# Fitting a helical minibinder to a cold shock protein

The site on this cold shock protein from Rhizobium posed a problem of mixed chemistry. Aromatic rings and a methionine lay among charged side chains, so a binder had to cover nonpolar surface right beside groups that are costly to remove from water.

Target sequence: MFNGIVKNFDLEKGYGFIQPTDGSVAIFVHAKIVVKSGLETLKKGQKLIFEIEQDGMGRSSISKLRLA

Starting minibinder, 91 residues: MERRIARLQREVVRRLMRRASPEQRRQLVYGYNKFVNQATPENFKDEADELAANLYYILDQIKKQQGEDEEIQEIYRILREIRALIRLLPQ

Here is the predicted structure of the unmutated complex.
């Protein structure tokens, strides 16, 4: 589990980015993961706890999240 | 409505391919092939939603790199229509 802060999120576009607190690069989050977590959207600055997976596009993406 | 969503997503991919960098082209091909090969009636909304989000992301990057013009504006318009249609699909 990792800690991060919502960098940006756009519900209409269906994606956003989470900035990990450890200083690593921001991580893509798909809106379906937000909905699976019981949230309607994310807002910039929200603190999260999350897990990461590698997607088929060669990038890390959020696999699971919750509000911290 | 699924056929219209698929048709519009294919059109977005086609338009983006003309402007994409080599890396962006690989991402477009991967995302489109996943949708074509994995979408079923049962998971269509999820697969279409995933592709649409990836297309938005790539278009946003292209806009940052190349600036906005009428073609980019039209692609955004198509993606907004795709999003609206996806929202109408049953869960």

All structures and binding outcomes here were computed, and none was measured. Each variant was built on, and compared with, the best design so far, called the baseline. Residues belong to the binder unless identified as the target's.

## Variant 1: p.Ala52Leu

Ala52, in helix 3, had no lasting contact with the target. Its swap to leucine was predicted to improve binding, and the variant became the baseline. Leu52 only grazed target Lys13, while Arg83 settled against target Glu12 and Glu50 lost its packing with target His30. The larger side chain may have acted indirectly, by adjusting how the helices sat.

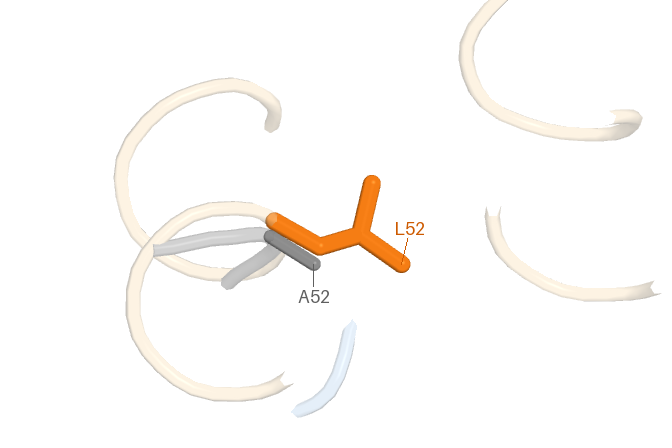
Close-up of p.Ala52Leu, with the old side chain gray and the new one orange; target residues, blue in close-ups, are too distant to appear here. Each close-up shows one of several predicted models, with close polar atoms joined by dashes; the text counts only contacts that most of the models share.

## Variant 2: p.Tyr30Asn and p.Tyr57Lys

Tyr30, in helix 2, rested on target Gly56 and Met57, while Tyr57, in helix 3, lay against target Tyr15, Phe17 and Phe28. Together the swaps were predicted to impair binding severely and were dropped. No reliable arrangement of the complex emerged. Lysine probably suited the aromatic patch poorly, although the shorter side chain at position 30 could also have mattered.

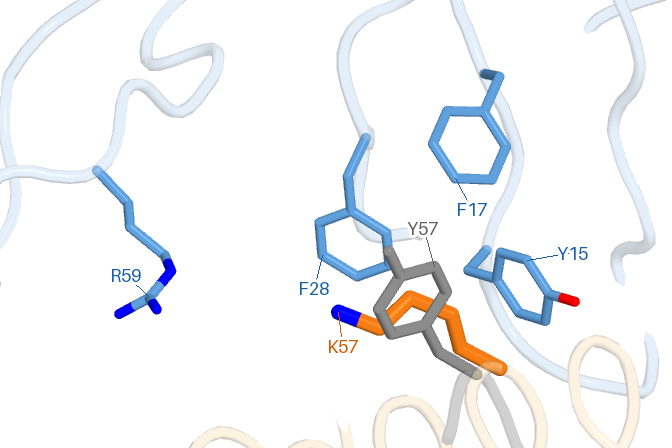
The p.Tyr57Lys swap with target Tyr15, Phe17, Phe28 and Arg59.

## Variant 3: p.Gln27Tyr

Gln27, in helix 2, leaned against target Met57. Tyrosine left predicted binding essentially unchanged, so the baseline stood. The ring still met target Met57, and Tyr30 gained a hydrogen bond to the backbone of target Gly56. However, Asn54 lost its hydrogen bond to target Arg59, and Arg83 its packing with target Glu12. Gains and losses may have cancelled.

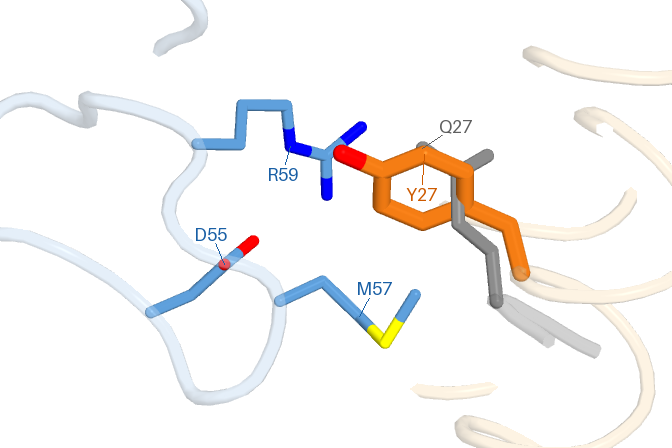
The p.Gln27Tyr swap with target Asp55, Met57 and Arg59.

## Variant 4: p.Arg10Lys and p.Asn54Asp

Arg10, in helix 1, had no persistent target contact, whereas Asn54, in helix 3, hydrogen-bonded to target Arg59. This pair was predicted to improve binding greatly, and both swaps were kept.

Asp54 formed a salt bridge with target Arg59 and touched target Met57, whose backbone gained a hydrogen bond from Gln27. Lys10 stayed out of the interface. A carboxylate complements arginine in charge and geometry, which may have helped, but the gain could not be assigned to either swap alone.

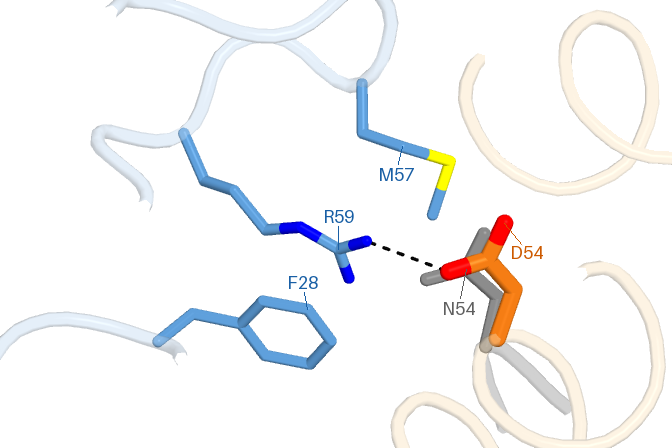
The p.Asn54Asp swap with target Phe28, Met57 and Arg59.

## Variant 5: p.Glu2Met and p.Gly31Ala

Glu2, in helix 1, did not engage the target, and Gly31, in helix 2, brushed target Met57. The swaps were predicted to improve binding and joined the baseline. Contacts at both positions stayed as they were, leaving the gain unexplained. One possibility is that alanine, which favors helices more than glycine does, steadied helix 2.

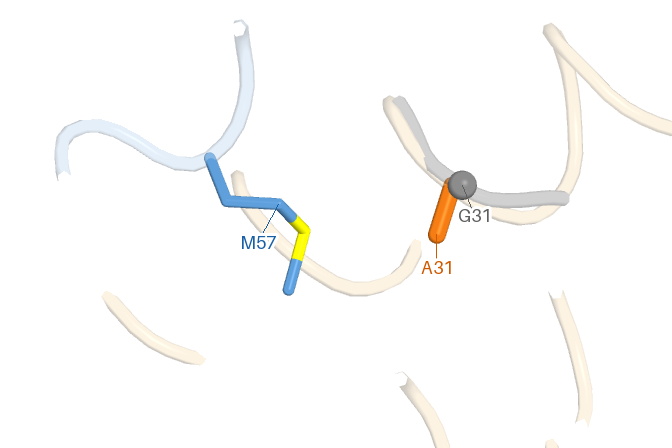
The p.Gly31Ala swap beside target Met57.

## Variant 6: p.Tyr56Gln and p.Tyr57Leu

In helix 3, Tyr56 lay against target Lys13 and Tyr15, and Tyr57 against target Tyr15, Phe17, Phe28 and Arg59. Replacing both rings was predicted to impair binding sharply, so the tyrosines stayed. The complex could not be modelled with confidence. Glutamine and leucine presumably lacked the broad, flat surfaces that fitted this face, though their separate effects were unknown.

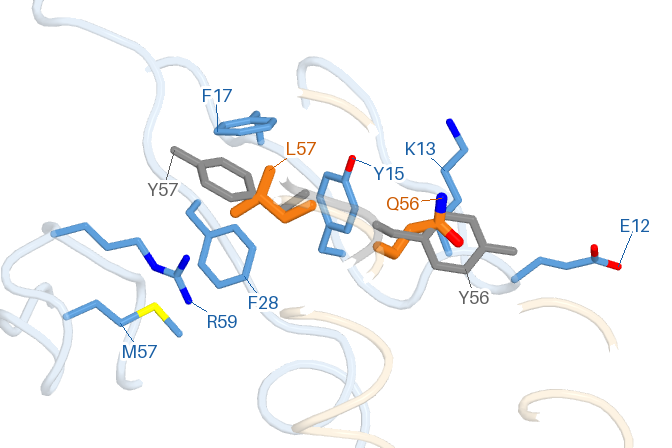
The p.Tyr56Gln and p.Tyr57Leu swaps amid target residues including Lys13, Tyr15, Phe17 and Phe28.

## Variant 7: p.Asp60Ser and p.Arg87Lys

Asp60, in helix 3, packed against target Lys13, formed a salt bridge with it and hydrogen-bonded to target Tyr15. Arg87, in helix 4, paired with target Glu12. The variant was predicted to impair binding greatly and was set aside. Lys87 preserved its salt bridge, but Ser60 merely skimmed target Tyr15, making the missing carboxylate the likelier cause.

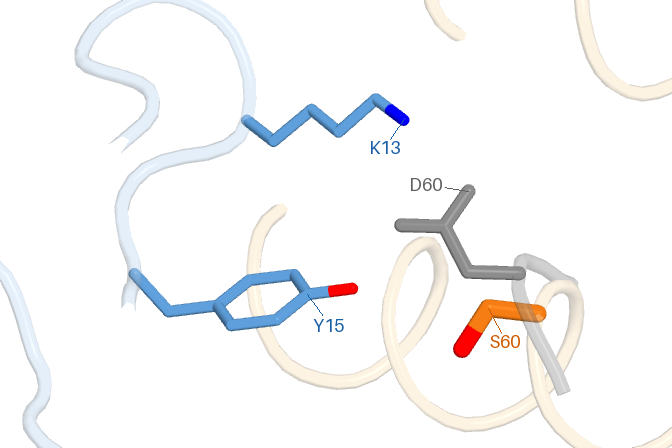
The p.Asp60Ser swap with target Lys13 and Tyr15.

## Variant 8: p.Asp60Trp

Tryptophan replaced the aspartate that linked target Lys13 and Tyr15. This single swap was predicted to impair binding severely, and Asp60 was retained. Trp60 reached target Phe17 but made neither the salt bridge nor the hydrogen bond. Added aromatic contact apparently could not repay the loss of those polar interactions.

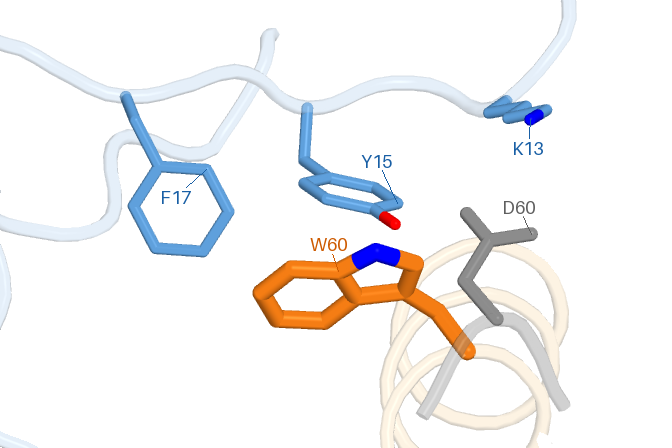
The p.Asp60Trp swap with target Lys13, Tyr15 and Phe17.

## Variant 9: p.Glu68Ser and p.Ile72Val

Neither Glu68, in a loop, nor Ile72, in helix 4, had a regular partner on the target. Predicted binding hardly moved, and the swaps were not adopted. Ser68 and Val72 also remained outside the interface, which probably explained why losing a charge and trimming a side chain mattered so little.

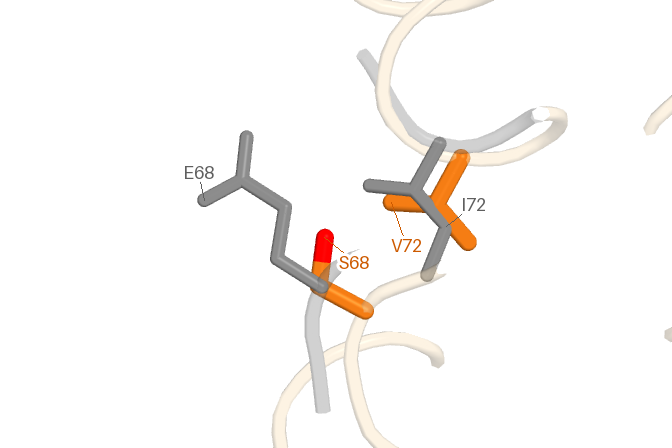
The p.Glu68Ser and p.Ile72Val swaps, with no target residue near enough to draw.

## Variant 10: p.Asp60Tyr

Here tyrosine took the place of Asp60, the partner of target Lys13 and Tyr15. A large impairment of binding was predicted, and the baseline held. Tyr60 made only glancing contact with target Tyr15. Its hydroxyl can form hydrogen bonds, but a neutral group on a long, rigid side chain was probably a poor substitute for a compact anion beside lysine.

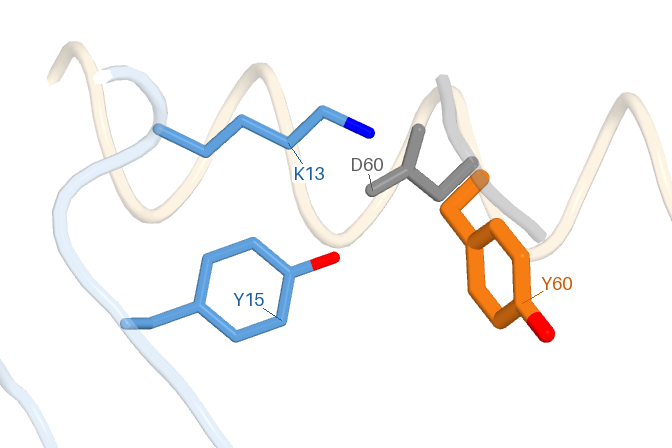
The p.Asp60Tyr swap with target Lys13 and Tyr15.

## Variant 11: p.Arg80Glu

Arg80, in helix 4, lightly touched target Glu12. Reversing its charge was predicted to impair binding greatly, so arginine stayed.

Glu80 made no lasting target contact. Arg83 exchanged its hydrogen bond to the backbone of target Glu12 for a salt bridge with that residue, and Tyr56 lost its packing with target Tyr15. A new negative charge near the target's glutamate may have disturbed this whole edge, since electrostatic effects extend beyond direct contact.

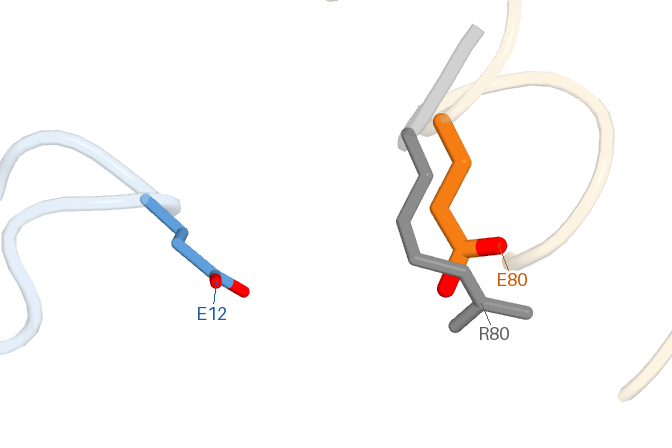
The p.Arg80Glu swap with target Glu12.

## Variant 12: p.Glu50Arg and p.Asp54Ser

Glu50, in helix 3, lay against target His30 and Lys32 and formed a salt bridge with the latter. Asp54 touched target Met57 and paired with target Arg59. The swaps were predicted to impair binding severely and were discarded. No dependable binding mode was found. Both acids were gone, and Arg50 may have been repelled by target Lys32, but neither swap was isolated.

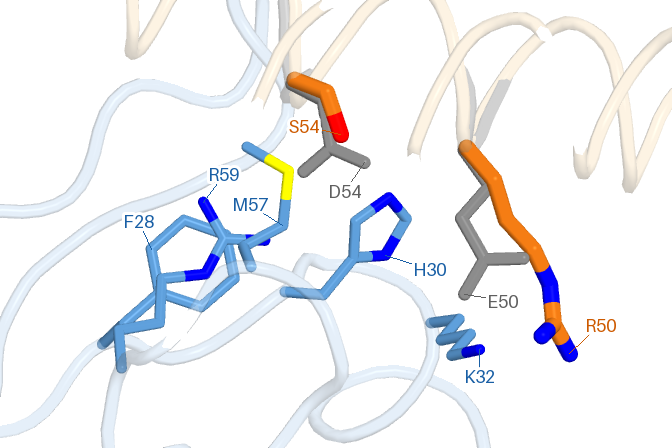
The p.Glu50Arg and p.Asp54Ser swaps, laid onto the earlier design's pose, with target Phe28, His30, Lys32, Met57 and Arg59.

## Variant 13: p.Asp54Tyr and p.Tyr56Asn

Asp54 engaged target Met57 and Arg59, while Tyr56 covered target Lys13 and Tyr15. Predicted binding was heavily impaired, and neither swap was kept.

Tyr54 lay against target Phe28 and His30 instead. Asn56 retained the old partners and added a hydrogen bond to the backbone of target Lys13, as Tyr30 did to that of target Gly56. Yet Arg26 and Gln27 lost their hydrogen bonds to the backbone of target Met57, and Tyr57 parted from target Arg59. The new contacts seemingly could not offset the disruption around that target loop.

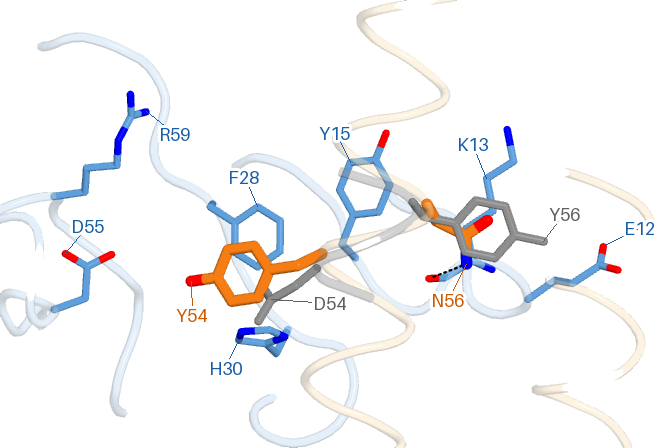
The p.Asp54Tyr and p.Tyr56Asn swaps amid target residues including Lys13, Tyr15, Phe28, His30 and Arg59.

## Variant 14: p.Tyr57Phe and p.Arg83Gln

Tyr57 sat on the target's aromatic patch and target Arg59. Arg83, in helix 4, rested on target Glu12 and hydrogen-bonded to its backbone. The combination was predicted to impair binding greatly and was dropped.

Both new residues kept these contacts, and Phe57 also reached target Met57, but Arg87 lost its salt bridge to target Glu12. That loss, the missing hydroxyl or the reduced positive charge could each have contributed.

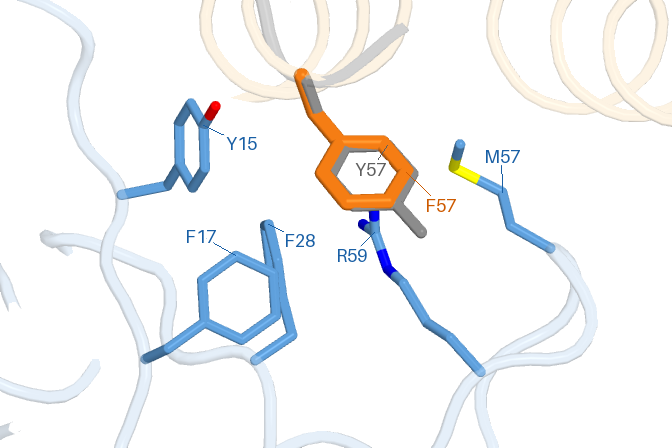
The p.Tyr57Phe swap with target Tyr15, Phe17, Phe28, Met57 and Arg59.

## Variant 15: p.Tyr57Met

Methionine replaced the ring that contacted target Tyr15, Phe17, Phe28 and Arg59. By itself, the swap was predicted to impair binding severely, and Tyr57 remained. The new side chain held only target Tyr15 and Phe28. Target Met57 also lost its backbone hydrogen bond from Gln27 and its packing with Ile58. A slender, flexible chain apparently could not span the patch as tyrosine had.

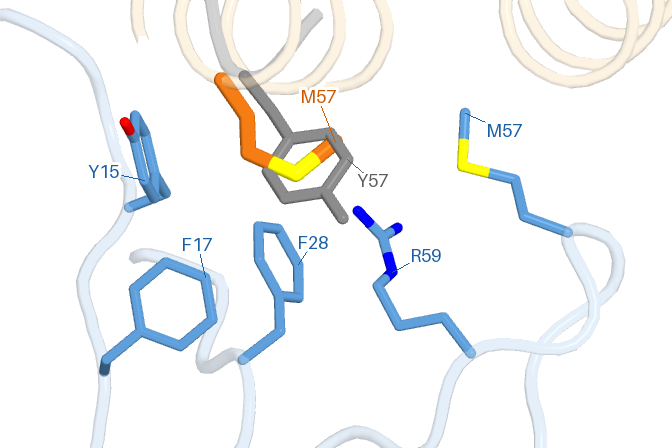
The binder's p.Tyr57Met swap with target Tyr15, Phe17, Phe28, Met57 and Arg59.

## Variant 16: p.Ile58Ser and p.Tyr76His

Ile58, in helix 3, pressed against target Met57, and Tyr76, in helix 4, grazed target Lys13. These swaps were predicted to impair binding sharply and were not retained. Neither new residue held a target contact. Gln27 lost its hydrogen bond to the backbone of target Met57, and Asp60 its packing with target Lys13. Removing nonpolar support from the methionine was a plausible cause, though His76 may have contributed.

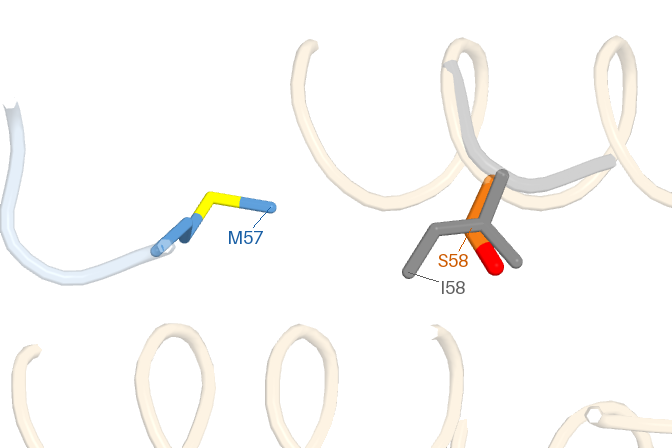
The p.Ile58Ser swap with target Met57.

## Variant 17: p.Asp54Asn and p.Gln65Glu

Asp54 touched target Met57 and formed a salt bridge with target Arg59, while Gln65, also in helix 3, lay outside the interface. The swaps were predicted to leave binding about the same, and the baseline stood.

Asn54 still touched target Met57 and hydrogen-bonded to target Arg59, while Glu65 found no partner. Unless Glu65 compensated from a distance, a neutral hydrogen bond seemed sufficient here. That cautioned against crediting the gain in variant 4 to the salt bridge alone.

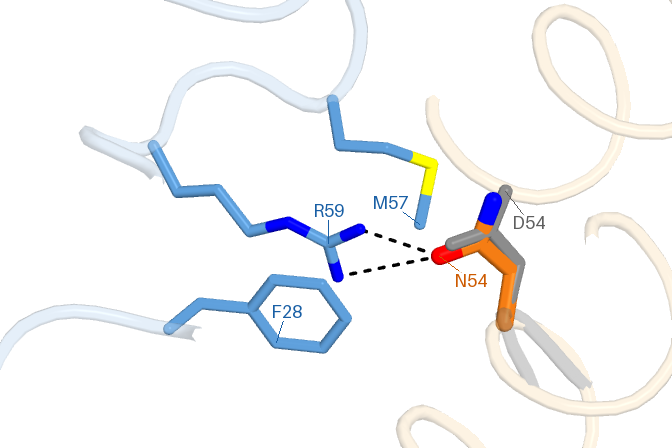
The p.Asp54Asn swap with target Phe28, Met57 and Arg59.

## The resulting design

The best design was variant 5, which carried p.Glu2Met, p.Arg10Lys, p.Gly31Ala, p.Ala52Leu and p.Asn54Asp. Together these swaps were predicted to improve binding greatly over the start, and the interface was modelled with confidence.

Final sequence: MMRRIARLQKEVVRRLMRRASPEQRRQLVYAYNKFVNQATPENFKDEADELLADLYYILDQIKKQQGEDEEIQEIYRILREIRALIRLLPQ

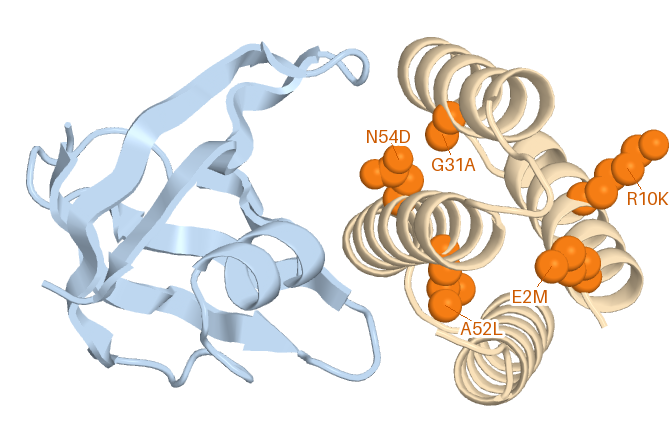
The whole final complex, with the target pale blue, the binder pale orange and side chains that differ from the start as orange spheres.

## What this target wants from a binder

The predictions favored an aromatic center on helix 3, with Tyr57 spread across target Tyr15, Phe17 and Phe28, and Tyr56 against target Lys13 and Tyr15. Nearby, the small Ala53 fitted against target Gly14 and His30. Target Met57 was held by nonpolar contact from Tyr30 and Ile58, and by hydrogen bonds from Arg26 and Gln27 to its backbone. At the margin, leucine was preferred to alanine at position 52.

Around that center, the predictions favored complementary polar groups: aspartate at 60 for target Lys13 and Tyr15, glutamate at 50 for target Lys32, aspartate or asparagine at 54 for target Arg59, and positive side chains at 80, 83 and 87 near target Glu12.

The clearest things to avoid, each tested alone, were methionine at 57, a bulky aromatic at 60 and glutamate at 80. Paired swaps also argued, less directly, against shrinking positions 30, 56 and 58 or reversing the charge at 50.